Interviewer: What is the target, and where does the binder sit?

Designer: It is a calcium/calmodulin-dependent protein kinase type II subunit delta-like protein from Ptychodera flava, possibly just one domain. The site combines helices, loops and strands, with aromatic side chains alongside charged ones. Every structure and outcome here is predicted from computer models of the pair, not measured.

Interviewer: The target sequence is: MAKSFRRESGQRLHQSPLRATYTFSAGVIISLLLLGVKTTKADEDPKEEIIRITKEMLHAIDHRDFNTYRNMTVNYLSCFEPQTKGQLVEGLDFHKYFFDRFPISDGPTTIVNPRVHLFGTDVACIGYVRLRQRMVGSTAEVLQTQETRVWQKINGQWKLIHFHRSDS

The starting binder, a 120-residue nanobody, is: QVQLQESGGGLVQAGGSLRLSCAASGSTSSIDAMGWYRQAPGKEREFVAGIASDGITYYADSVKGRFTISRDNDTVYLQMNSLKPEDTAVYYCAAIEIIDVYRERWVVYWGQGTQVTVSS

Modelled complex:
Amino acid sequence: MAKSFRRESGQRLHQSPLRATYTFSAGVIISLLLLGVKTTKADEDPKEEIIRITKEMLHAIDHRDFNTYRNMTVNYLSCFEPQTKGQLVEGLDFHKYFFDRFPISDGPTTIVNPRVHLFGTDVACIGYVRLRQRMVGSTAEVLQTQETRVWQKINGQWKLIHFHRSDS
Amino acid sequence: QVQLQESGGGLVQAGGSLRLSCAASGSTSSIDAMGWYRQAPGKEREFVAGIASDGITYYADSVKGRFTISRDNDTVYLQMNSLKPEDTAVYYCAAIEIIDVYRERWVVYWGQGTQVTVSS
């Protein structure tokens, strides 16, 4: 089982020297440096990369940023939603209707126990429970969905090609 | 409950036109959008066009400039011009009711479908 995850270099270290003091002690920063734990985008664990881009996409969805969402998806995106009554539907352009209609969903979001499966270097499947802590009227609520998403790297960019969402 | 009845499908030569209709009945005041999907054999049901209750329209890239969606009361029309063989499919009317915008809950009602066949 040989998994060599060499990445294209992303040597943009804008968090470079000693920014860990935002909430961390200098001891934590020194310990990381002594362990030789230095990462760039080129060296990111592929599973951590899929979790990161999934969170970026979910942030775009919650903030109704359709342009970012579209840039992270293929035009032939297919999905299952509980509301489509078991029909597999395709087409990104109708997703814009929901971005236009739903208010911004701002608040804490937690991705619970994400599990990533990698298939070579170009395909990934991620499953998780998504918890959103939100005010609904005057009441604080936790909105829960179960989600599976399939990502494909196309021309060097990860794109969402399919998802399945359920609730309750 | 909302029921949807499609009509207007048929056989047409490439380059021709068809107009599909979808009449909604039942609890139609709850409908927030109506539109059309299509499904060819062995393929997914893909979005074609939609119209929201405020008149804003949405189109798949593959039909922009050729198809026009419109609404008159509880009936939605799809004018299909410059038809191509790849437009051949069963066309399904759909209606969307948004149940709760904050919880992001909605339902879809589907029609039974109408066949459109475009011959070369």
């Amino acid at each position: 089982m040989a998994k060599s995850f060499r990445r294209e270099s992303g040597q943009r270290l804008h968090q470079s020297p000693l920014r860990a003091t935002y909430t961390f002690s200098a001891g934590v920063i020194i310990s990381l440096l002594l362990l030789g734990v230095k990462t760039t985008k080129a060296d990111e664990d592929p599973k951590e990369e899929i979790i990161r881009i999934t969170k970026e996409m979910l942030h775009a969805i919650d903030h109704r940023d359709f342009n970012t969402y579209r840039n992270m998806t293929v035009n032939y995106l297919s999905c299952f939603e509980p509301q489509t009554k078991g029909q597999l539907v395709e087409g990104l352009d109708f997703h814009k209707y929901f971005f236009d209609r739903f208010p911004i969903s701002d608040g804490p979001t937690t991705i619970v126990n994400p599990r990533v499966h990698l298939f070579g270097t170009d395909v990934a499947c991620i499953g998780y429970v998504r918890l959103r802590q939100r005010m609904v009227g005057s009441t604080a609520e936790v909105l829960q969905t179960q989600e599976t998403r399939v990502w494909q790297k196309i021309n060097g960019q990860w794109k969402l090609i399919h998802f399945h969402r359920s609730d309750s | 409950q909302v029921q949807l009845q499609e009509s207007g499908g048929g056989l047409v030569q490439a380059g021709g036109s068809l107009r599909l209709s979808c009449a909604a009945s039942g609890s139609t005041s709850s409908i927030d959008a109506m539109g059309w999907y299509r499904q060819a054999p062995g393929k997914e049901r893909e979005f074609v066009a939609g119209i929201a209750s405020d008149g804003i329209t949405y189109y798949a890239d593959s039909v922009k400039g050729r198809f026009t969606i419109s609404r008159d009361n509880d009936t939605v029309y799809l004018q299909m011009n410059s038809l191509k063989p790849e437009d051949t499919a069963v066309y399904y009317c759909a209606a969307i009711e948004i149940i709760d915008v904050y919880r992001e809950r909605w339902v879809v009602y589907w029609g039974q479908g109408t066949q459109v066949t475009v011959s070369s």

How do they meet?

Designer: Numbering runs sequentially along each chain, without an antibody scheme. The binder's framework lies against the target stretch from T84 to F94. Its CDR1 and CDR2 loops meet target Y97, while CDR3 reaches from target Q83 across F102 to the strands.

Interviewer: Take Y102A, in CDR3. What does that tyrosine touch, and how does alanine fare?

Designer: Binder Y102 rests against target P103 and V136. The mutant scores far below the start, which remains the running best. Alanine keeps the V136 contact but loses P103, and binder E46 leaves target E90. Lost packing may contribute in this setting, though it hardly explains so large a drop.

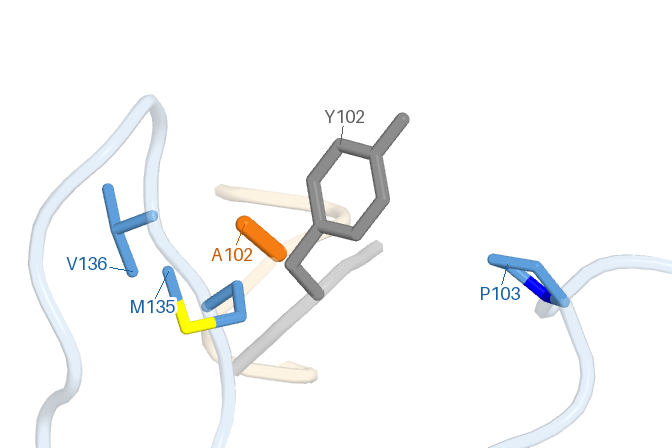
Binder Y102A beside target P103, M135 and V136, with the old side chain gray, the new one orange and target residues blue. The close-ups each come from a single predicted structure, whose polar contacts are dashed; the description keeps to bonds found in a majority of the models.

Interviewer: What about V107S?

Designer: This CDR3 valine only grazes target Q83. Serine is favored by the calculation and becomes part of the running best. It merely brushes target Q83 and K85, but elsewhere binder D32 gains a salt bridge, and S53 a hydrogen bond, to target R101. A polar side chain may suit these polar neighbors, although the local contacts offer no clear explanation.

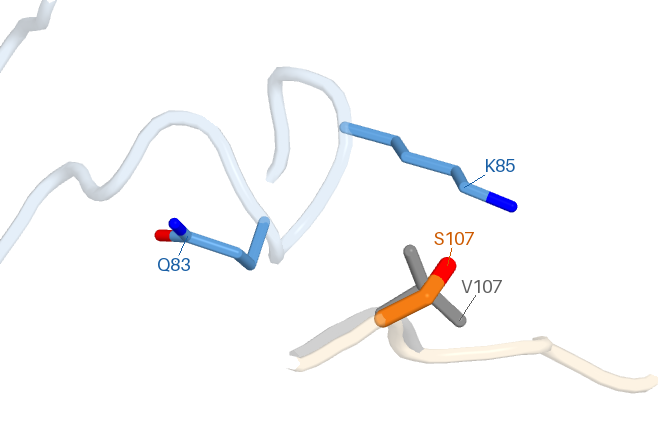
Binder V107S with target Q83 and K85.

Interviewer: With serine in place, how does E104Y do?

Designer: Binder E104, in CDR3, forms salt bridges with target R64, R132 and R134 and leans on F102. The mutant is strongly disfavored by the calculation, and no reliable pose emerges, so its contacts cannot be read. The likely trouble is putting a bulky neutral ring where a negative charge complemented clustered arginines.

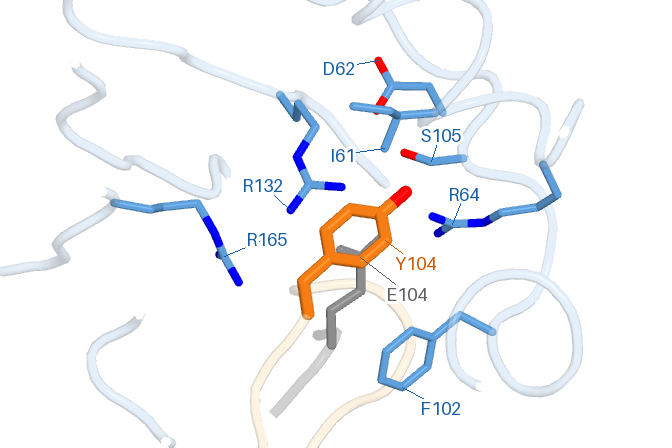
Binder E104Y laid onto the earlier design's pose, near target R64, F102 and R132.

Interviewer: And D32Y/D100V/E104V together?

Designer: Binder D32, in CDR1, hydrogen-bonds to target Y97 and pairs with R101. In CDR3, binder D100 skims target F102, and binder E104 holds the arginine cluster. This mutant scores far below the running best, with no trustworthy placement. Stripping acids from a binder that faces arginines is a plausible cause, but the blame cannot be divided among the changes.

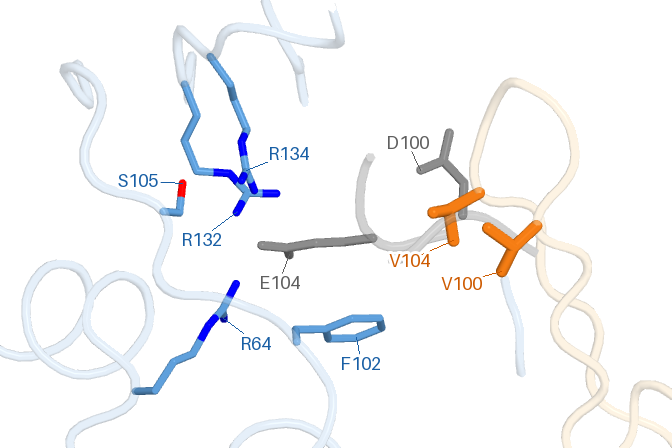
Binder E104V and D100V laid onto the earlier design's pose, with target R64, F102, R132 and R134.

Interviewer: What happens with G50Y/E104V/V108S?

Designer: Binder G50, in CDR2, has no steady contact, and E104 has its salt bridges. Binder V108, in CDR3, rests on target T84 and makes backbone hydrogen bonds with Q83 and K85. The calculation disfavors the combination. The new tyrosine reaches target Y97, but V104 retains only target F102, and S108 scarcely meets target Q83 and T84. Framework backbone bonds to target L88 and E90 also disappear. The added ring probably cannot repay the lost salt bridges and hydrogen bonds.

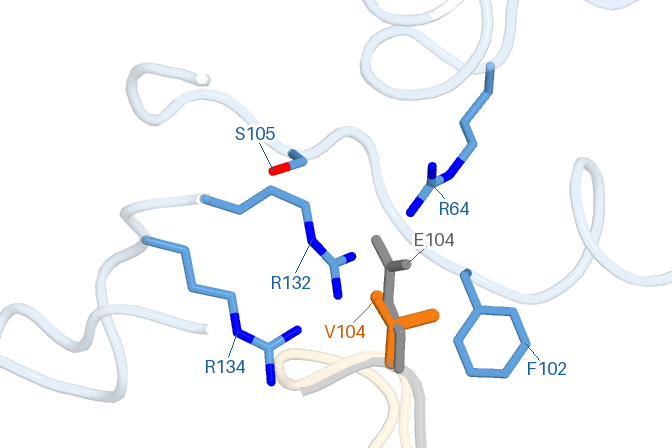
Binder E104V among target R64, F102, S105, R132 and R134.

Interviewer: How about A33D/S107T/V108T?

Designer: Binder A33, in CDR1, sits against target Y97. Binder S107 lightly touches target Q83 and K85, and binder V108 has the backbone bonds and packing just described. The mutant scores above the running best and replaces it.

D33 hydrogen-bonds to target Y97 and forms a salt bridge with R101, while binder D32 gives up those same interactions. Binder T108 keeps the backbone pairing with target Q83 and adds a side-chain bond to that residue's backbone, while binder T107 stays peripheral. Threonine offers valine's branched shape plus a hydroxyl, and position 33 may place an acid better than 32. Either could help, but neither is isolated.

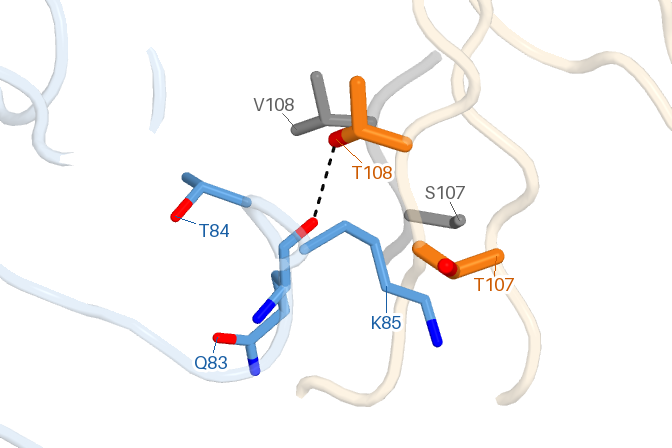
Binder V108T and S107T alongside target Q83, T84 and K85.

Interviewer: From that design, what does V101I do?

Designer: Binder V101, in CDR3, lies against target F102 and P103. The mutant scores about level with the running best and is not kept. Isoleucine touches the same residues, so its extra carbon apparently adds little.

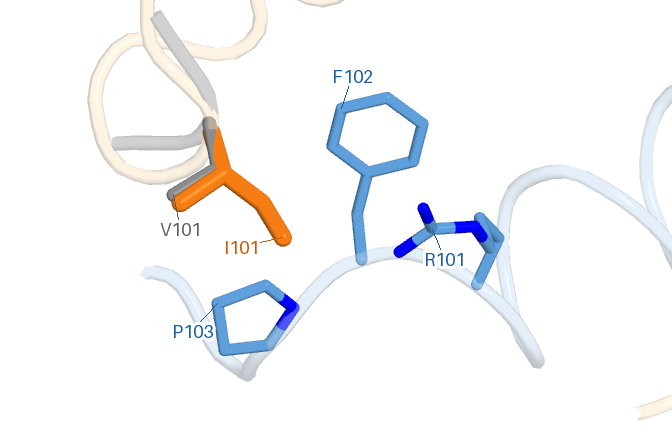
Binder V101I near target R101, F102 and P103.

Interviewer: And W106Y?

Designer: This CDR3 tryptophan contacts target Q83, F94 and F102. The calculation shows no real preference, so tryptophan stays. Tyrosine keeps target Q83 and F102 and trades F94 for F98, suggesting that a smaller ring can cover this aromatic patch about as well.

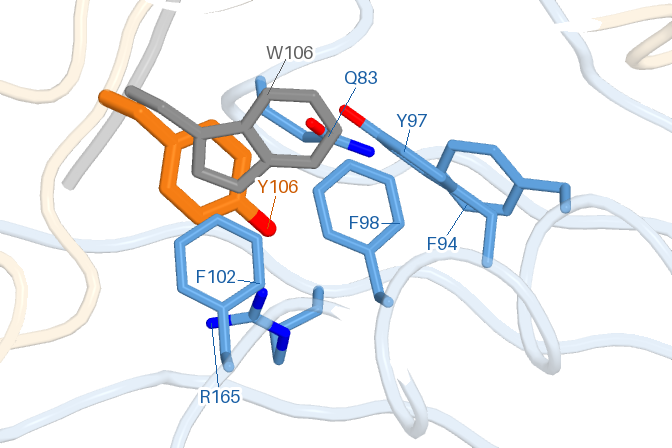
Binder W106Y with target Q83, F94, F98 and F102.

Interviewer: What comes of Y58R/R103K/T108S?

Designer: Binder Y58, in CDR2, spans target Y97, D100 and R101. Binder R103, in CDR3, lies along target V136 and L143 and pairs with E141, while binder T108 bonds to target Q83. The calculation heavily disfavors this mutant and finds no dependable pose. An arginine at 58 might repel target R101, lysine lacks arginine's broad hydrogen-bonding head, and serine loses threonine's branch. Which of these matters most is unresolved.

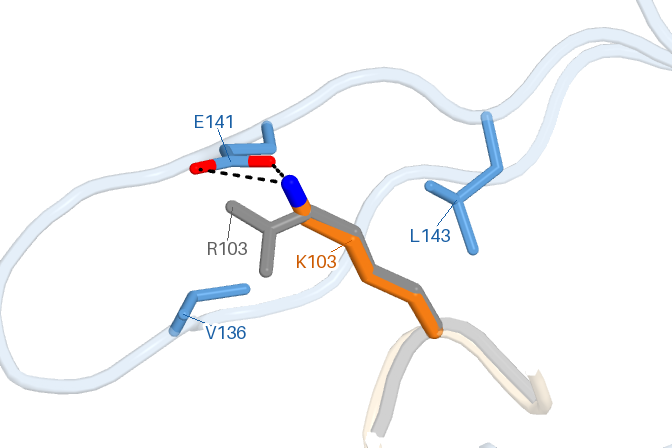
Binder R103K with target V136, E141 and L143.

Interviewer: How does I96L/Y102A/W106Y compare?

Designer: All are in CDR3. In the running best, I96 just brushes target Y97, Y102 rests on target P103, and W106 meets target Q83, F94 and F102. The combination is favored by the calculation and carried forward.

L96 now reaches target F102, Y106 covers target F98 and F102, and A102 touches target V136. Binder E104 gains a hydrogen bond to target S105 while losing its bridge to R64. Alone, in earlier backgrounds, Y102A is strongly disfavored and W106Y is neutral. The loop may therefore be repacking as a unit, and leucine cannot take sole credit.

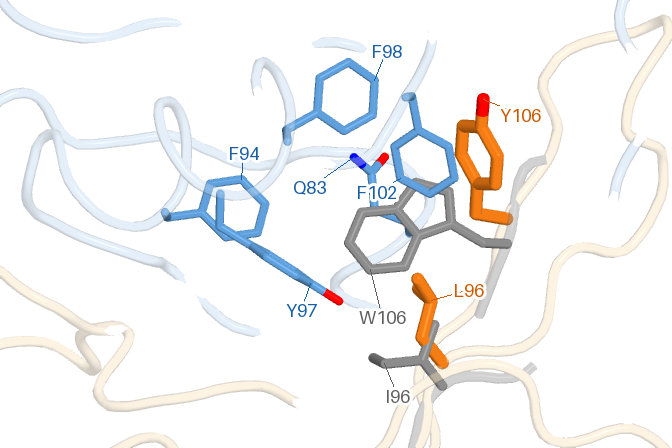
Binder W106Y and I96L beside target Q83, F94, Y97, F98 and F102.

Interviewer: What if that design takes Y106M?

Designer: Binder Y106 sits on target F98 and F102. Methionine scores about the same, and tyrosine is retained. The flexible chain touches both rings as well as target Q83, and binder E104 regains target R64. This position seems to need hydrophobic bulk more than a particular ring.

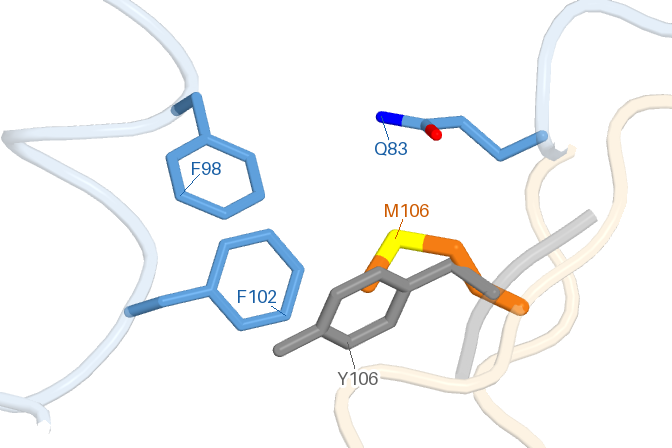
Binder Y106M with target Q83, F98 and F102.

Interviewer: And V101I in this background?

Designer: Here binder V101 has no consistent target contact. The calculation neither favors nor disfavors the change, so valine stays. Isoleucine does reach target F102, which shows that an added contact need not improve predicted binding.

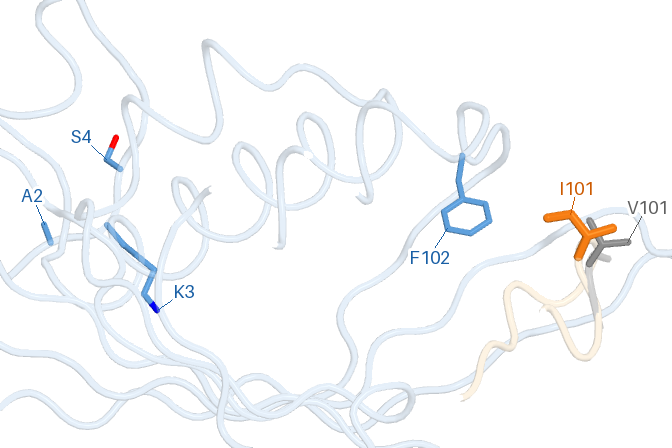
Binder V101I with target A2, K3, S4 and F102.

Interviewer: What about D32T/L96Q/T108S?

Designer: Binder D32 now only grazes target R101, binder L96 leans on target F102, and binder T108 bonds to target Q83 through both backbone and side chain. The mutant scores below the running best. T32 remains marginal, and Q96 leaves target F102, barely reaching Y97. Binder S108 keeps the side-chain bond but loses the backbone pairing. Binder T107 gains a hydrogen bond to target K85, apparently too little compensation. Both a polar amide beside the aromatic patch and the missing branch at 108 are plausible costs.

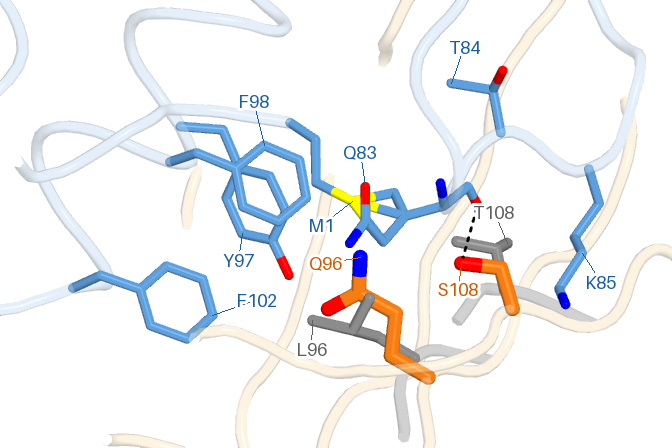
Binder T108S and L96Q near target Q83, T84, K85, Y97 and F102.

Interviewer: How does Y58T fare?

Designer: Binder Y58 still stretches across target Y97, D100 and R101. Threonine is disfavored by the calculation. It holds only target Y97, and binder Y106 loses target F98. The short side chain probably cannot cover the surface that the ring does.

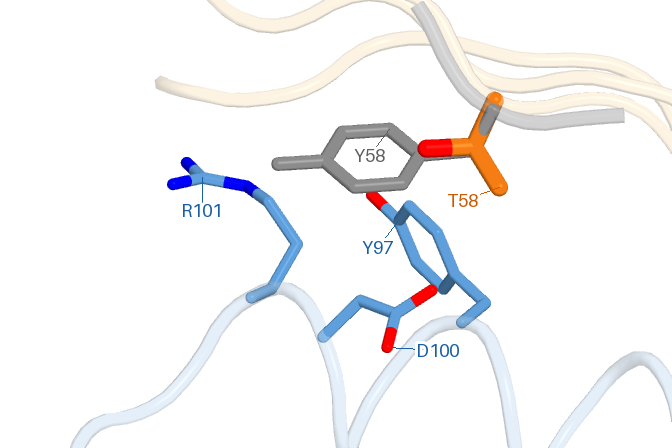
Binder Y58T facing target Y97, D100 and R101.

Interviewer: And L96V/A102G/E104K?

Designer: Binder L96 contacts target F102, and binder A102 contacts target V136. Binder E104 bonds to target S105 and bridges to R132 and R134. This mutant scores far below the running best and has no convincing pose. Lysine would bring positive charge toward those arginines, so repulsion is a reasonable inference, though shortening the other side chains may also cost packing.

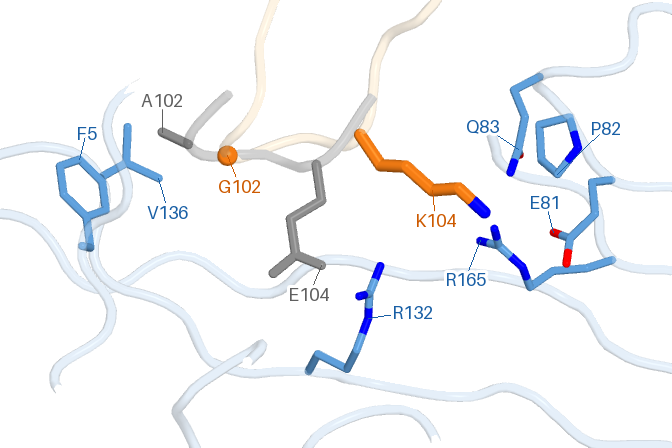
Binder E104K and A102G laid onto the earlier design's pose, with target E81, Q83, R132, V136 and R165.

Interviewer: Which design comes out best overall?

Designer: The one carrying A33D/I96L/Y102A/W106Y/V107T/V108T relative to the start. It scores far above the starting nanobody, and its interface is predicted with confidence.

Its sequence is: QVQLQESGGGLVQAGGSLRLSCAASGSTSSIDDMGWYRQAPGKEREFVAGIASDGITYYADSVKGRFTISRDNDTVYLQMNSLKPEDTAVYYCAALEIIDVARERYTTYWGQGTQVTVSS

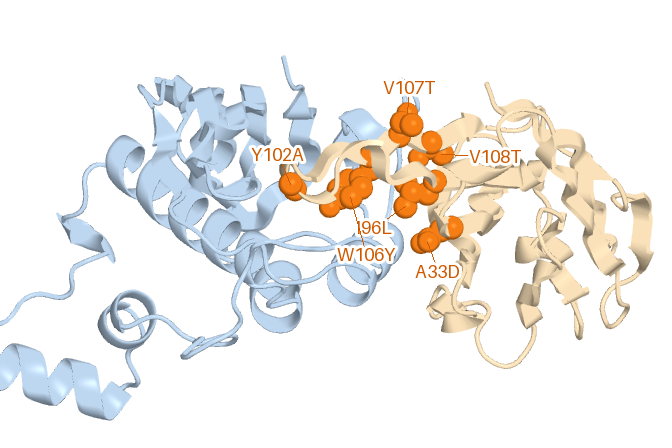
The whole final complex, with the target pale blue, the binder pale orange and side chains that differ from the start as orange spheres.

Interviewer: So what does this target want from a binder?

Designer: The predictions favor acids facing its arginines. The clearest case is binder E104, against target R132 and R134, since every mutant replacing it is disfavored. Binder D33 similarly meets target R101, while binder R103 pairs with target E141, though neither is tested alone.

They also favor covering the target's aromatic patch. Binder Y58 supplies a broad ring over target Y97, and binder L96 and I98 lie against target F102. Binder position 106 accepts tryptophan, tyrosine or methionine. At 108, valine and threonine both preserve the backbone pairing with target Q83, and a small polar residue suits 107. Binder framework residues R45, F47 and W110 complete the modeled interface but are never varied.

The predictions argue against neutralizing or reversing the charge at binder 104 and against shrinking 58 to threonine. Glutamine at 96 and serine at 108 appear only in disfavored combinations, so they are suspect. Isoleucine at 101 brings no predicted gain, and alanine at 102 is favored only in company with other changes.